User: How does this starting nanobody sit on its target, a histidine phosphatase family protein from Actinomycetes?

Target: MTTIFIARHGETVWHAENRYAGVSDITLTEHGLEQARALAAWAKDANLDAVYSSPLQRATTTAGAAAEAANVQLSVDARLMEIDWGQGEGLTRDEMAAAFPAAYESFVANPASSPLPGGESGQAAIERAMPALDEIVLRYPAGRVLVVGHSTLTRLVIATVTGMDLDRYRSTMPHVGNCTLTILRFSPTGTALLGFNLPTS

Starting nanobody: QVQLQESGGGLVQAGGSLRLSCAASGSIASAKFAGWYRQAPGKQREFVAISYRRETAYAGSVKGRFTISRDNAKNTVYLQMNSLEPEDTAVYYCNVILGPSQYWGQGTQVTVSA

Model: All structures and binding outcomes here are computed, with nothing tested in the lab. Numbering is sequential along each chain, not an antibody scheme.

In CDR1, F33 lies against target M81 and R128. In CDR2, I50 meets target P55 and A78, Y52 and E55 touch target V23, and Y52 and R53 make polar contacts with target D84. CDR3's I97 and Q102 rest on target R79. The framework contributes too: Y37 hydrogen-bonds to the backbone of target A78, F47 covers target P55 and V76, and Q44 reaches target Q73 and R139.

User: What does G99->A/P100->L do in CDR3?

Model: Predicted affinity decreases, so the starting design stays. Originally G99 grazes target R128, and P100 grazes target E127 and P131. The candidate has no reliable pose. Glycine and proline may set the loop's shape, but their effects cannot be separated here.

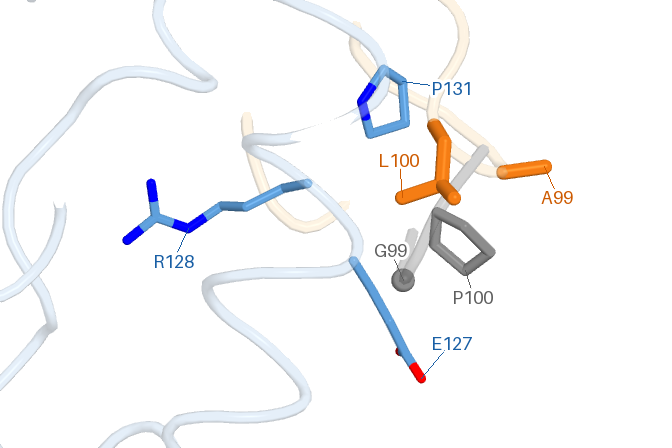
G99->A/P100->L near target E127, R128 and P131, with old side chains gray, new ones orange and target residues blue. The close-ups each come from a single predicted structure, whose polar contacts are dashed; the discussion ignores those that don't recur across predictions.

User: What about Y52->T/I97->V?

Model: Predicted affinity is much higher, making this the best design so far. T52 gives up tyrosine's hydrogen bond to target D84, keeps target V23 and adds target M81. Binder R54 also settles against target V23, while V97 still meets target R79. A smaller residue at 52 may let CDR2 sit closer, though this pair alone cannot assign credit.

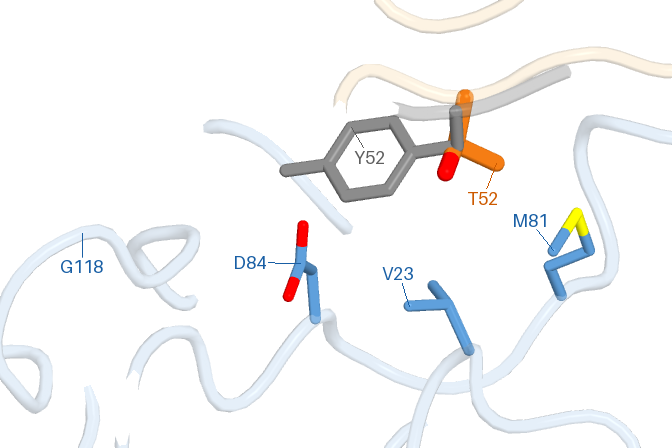
Y52->T beside target V23, M81, D84 and G118.

User: How does A57->K/P100->V fare on that background?

Model: It sharply lowers predicted affinity and is dropped. A57 only brushes target D25, P55 and L56, and P100 is similarly peripheral. The candidate cannot be placed confidently, so crowding by lysine or a distorted CDR3 are only possibilities.

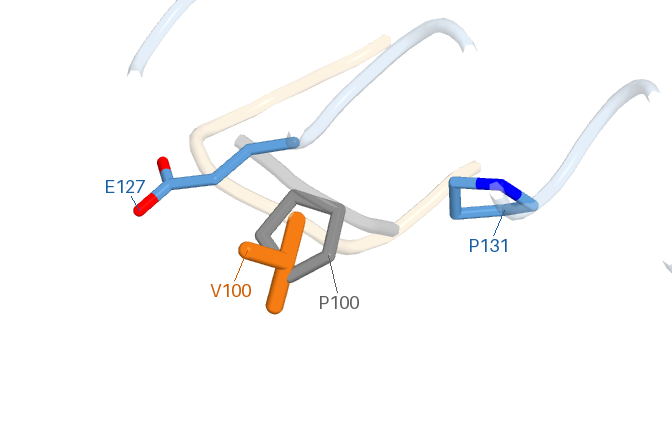
P100->V laid onto the earlier pose, near target E127 and P131.

User: And E55->G?

Model: Predicted affinity is lower, so E55 stays. Glutamate lies against target V23 and S24, whereas glycine makes no lasting contact. Lost packing or a looser CDR2 could account for the decrease.

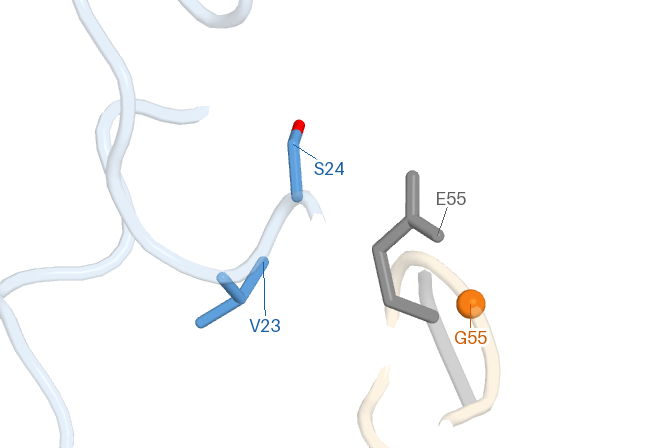
E55->G beside target V23 and S24.

User: What happens with P100->F?

Model: There is a large decrease in predicted affinity, and proline is kept. Its light touch on target E127 and P131 gives way to an uncertain pose. Proline may matter by constraining the backbone, or the aromatic ring may not fit beside this target helix.

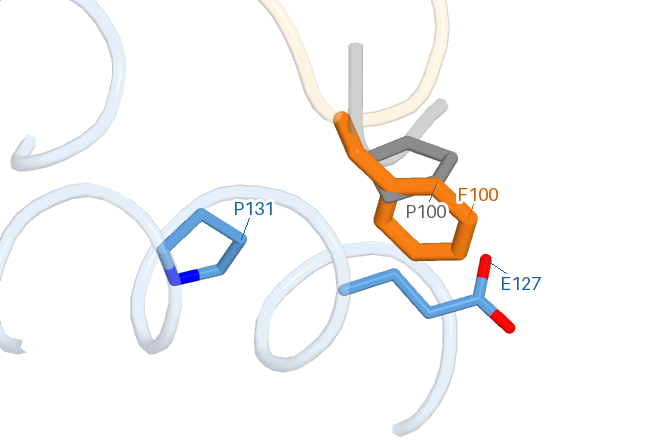
P100->F near target E127 and P131.

User: What about R54->F/P100->V?

Model: This candidate's predicted affinity is far lower, and neither mutation is kept. R54 contacts target V23 and G86 and forms a salt bridge with target D84, which phenylalanine cannot do. With P100 also replaced and no dependable pose, the cause is unresolved.

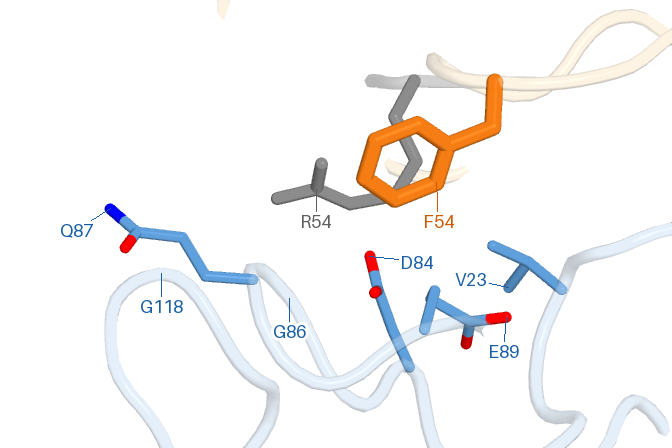
R54->F among target V23, D84, G86, Q87, E89 and G118.

User: What does K32->W/T56->P do?

Model: Predicted affinity increases, and both mutations join the best design so far. K32 hardly reaches target E120, while W32 lies against target D84 and E120. P56 loses threonine's faint contact with target D25, and binder E55 leaves target V23. Tryptophan's broad ring plausibly adds useful packing, though proline could also help by stiffening CDR2.

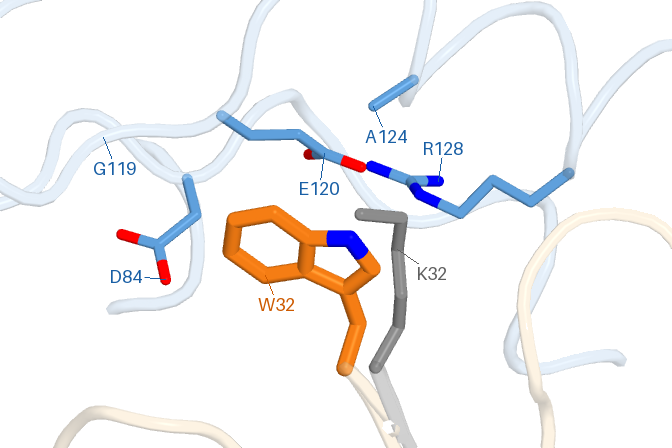
K32->W beside target D84, G119, E120, A124 and R128.

User: How about F33->W/R54->N?

Model: Predicted affinity decreases steeply, so the pair is discarded. W33 keeps target M81 and R128 but trades target A78 for V23. N54 only skims the target loops, losing arginine's salt bridge to target D84 and hydrogen bond to the target G118 backbone. Binder I50 and T52 also lose target A78 and M81, respectively. Either mutation could be responsible.

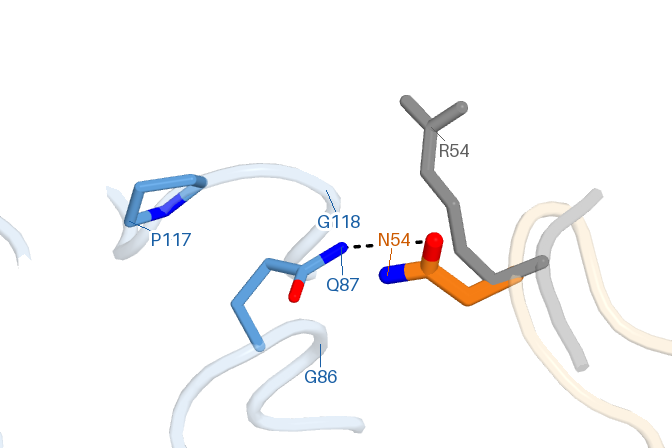
R54->N near target G86, Q87, P117 and G118, with the old binder laid onto the new pose.

User: And V97->I, back to the starting residue?

Model: Predicted affinity is higher, and this becomes the best design so far. Isoleucine keeps target R79 and, with its extra carbon, also reaches target A78. Binder F33 shifts from target A78 to V23, and binder W32 gains target G119. This suggests that Y52->T drove the earlier gain, although the background has since changed.

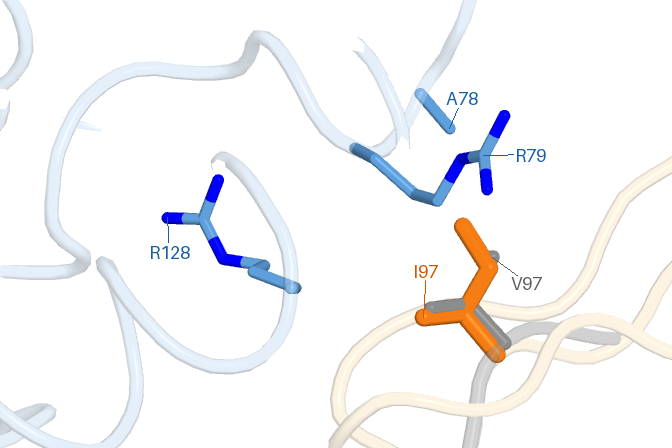
V97->I beside target A78, R79 and R128.

User: What comes of F33->I/I97->L?

Model: Much lower predicted affinity, so F33 and I97 stay. I33 touches target A78 and M81 but loses target V23 and R128. L97 keeps target R79 while exchanging target A78 for R128. Binder I50 gains target M81, and binder W32 loses target G119. The side chains remain hydrophobic, so shape probably matters at one or both positions.

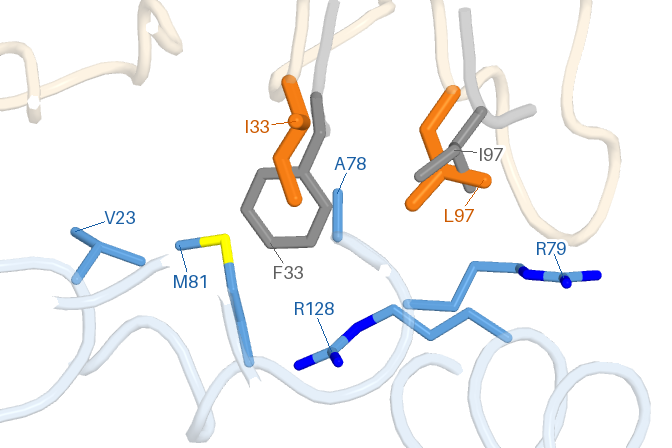
F33->I/I97->L among target V23, A78, R79, M81 and R128.

User: How does P100->F behave on the current background?

Model: Predicted affinity again decreases greatly, and P100 remains. Proline still only grazes target E127 and P131, and phenylalanine again leaves the pose uncertain. A residue with little contact is not necessarily free to change.

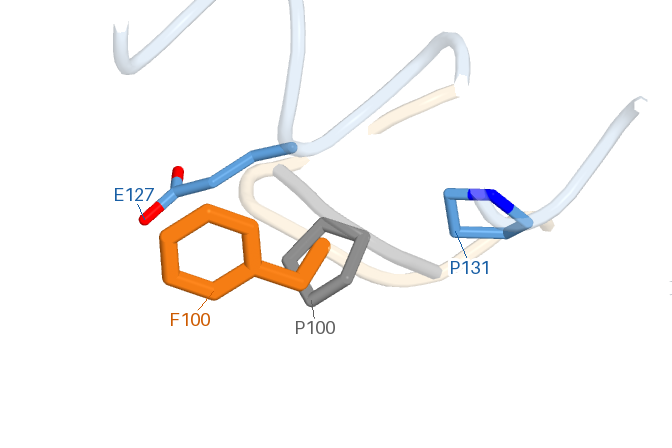
P100->F overlaid on the earlier pose, beside target E127 and P131.

User: What about F33->W alone?

Model: Predicted affinity is far lower, so phenylalanine is retained. Both rings contact target V23, M81 and R128, and binder P100 even gains packing against target E127. The contacts do not explain the loss, though the larger ring may fit with strain.

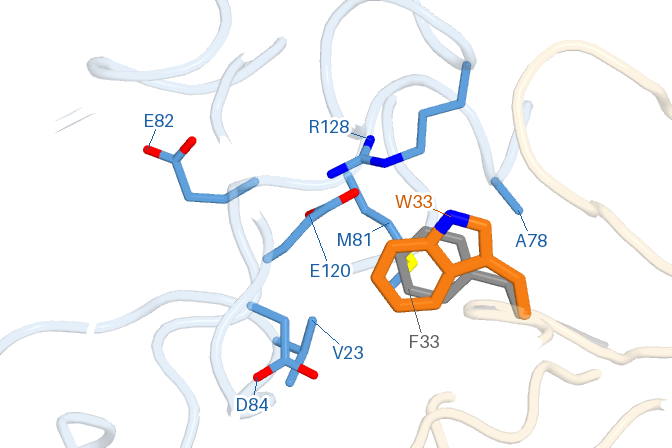
F33->W surrounded by target V23, A78, M81, D84 and R128.

User: And R53->E/Q102->L?

Model: The pair greatly decreases predicted affinity and is not carried forward. Beforehand, R53 lightly touches target D84 and Q102 rests on target R79. Afterwards, no trustworthy pose emerges. Glutamate might be repelled by target D84, and leucine might suit its charged surroundings poorly, but neither effect is isolated.

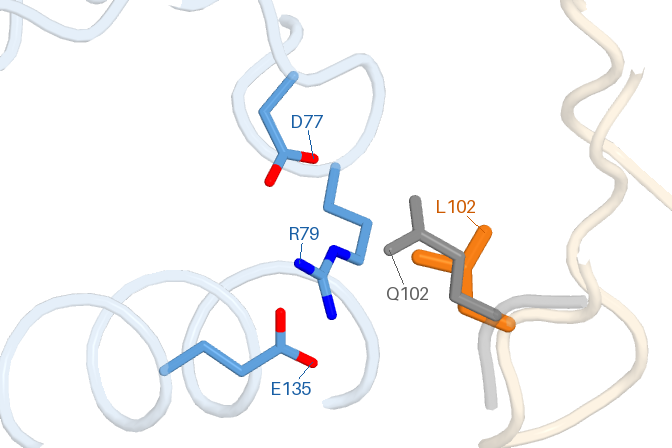
Q102->L laid onto the earlier pose, near target D77, R79 and E135.

User: What does I50->R do?

Model: Predicted affinity is much lower, and I50 stays. Isoleucine sits against target P55 and A78, a nonpolar patch that probably cannot accommodate a long, charged side chain. The candidate has no reliable pose to confirm this.

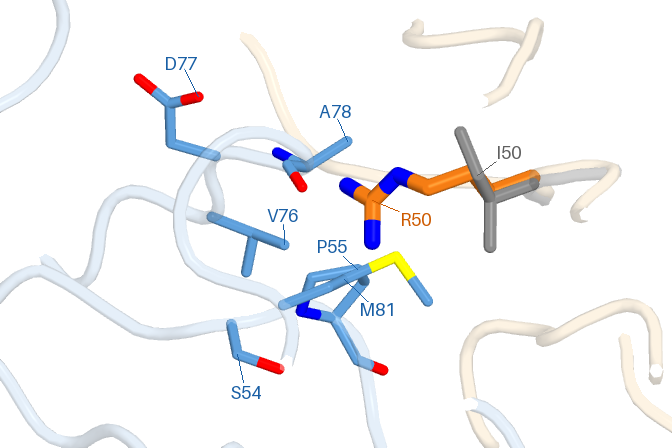
I50->R laid onto the earlier pose, among target P55, V76, D77, A78 and M81.

User: How does W32->N/R54->Y fare?

Model: Predicted affinity decreases, so neither is adopted. N32 meets target R128 in place of target D84, G119 and E120. Y54 lies against target G86 and Q87 but loses target V23 and the hydrogen bond to G86's backbone. Binder Y37, F47 and I50 also lose contacts at target V76 and A78, while I50 gains target M81, suggesting that the whole binding face shifts.

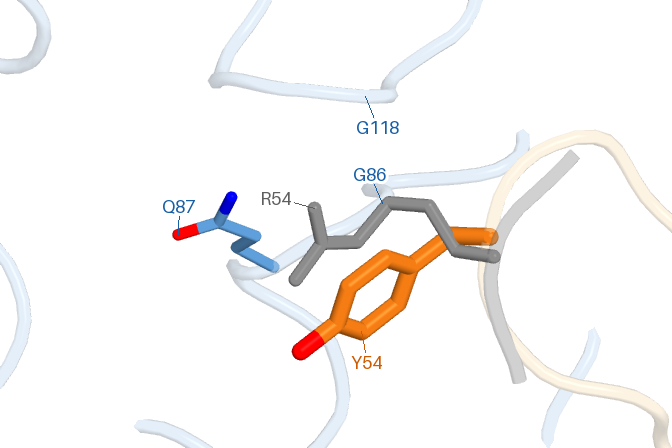
R54->Y near target G86, Q87 and G118, with the old binder laid onto the new pose.

User: Which design is best overall?

Model: The one carrying K32->W/Y52->T/T56->P, with a confidently modelled interface and far higher predicted affinity than the start.

Its sequence: QVQLQESGGGLVQAGGSLRLSCAASGSIASAWFAGWYRQAPGKQREFVAISTRREPAYAGSVKGRFTISRDNAKNTVYLQMNSLEPEDTAVYYCNVILGPSQYWGQGTQVTVSA

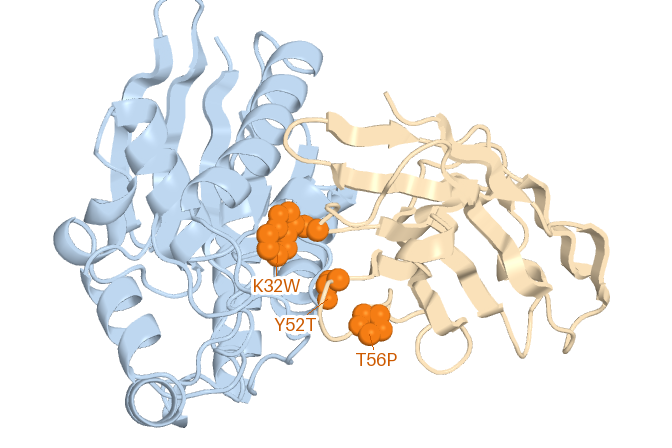
The whole final complex, with the target pale blue, the binder pale orange and side chains that differ from the start as orange spheres.

User: What does this target want from a binder?

Model: The predictions favor closely fitted hydrophobic side chains at the center: F33 against target V23, M81 and R128, I50 against target P55 and A78, and I97 against target A78 and R79. Framework Y37 and F47 hold the target stretch around V76.

Around that center, they favor small T52 on target V23, broad W32 over target D84, G119 and E120, and long, hydrogen-bonding R54 at the target G86 backbone. These preferences, like P56, rest on paired mutations.

They disfavor tryptophan at binder position 33, arginine at 50, glycine at 55 and valine in place of I97. P100 appears worth keeping despite its light contact, since every candidate that replaces it has lower predicted affinity.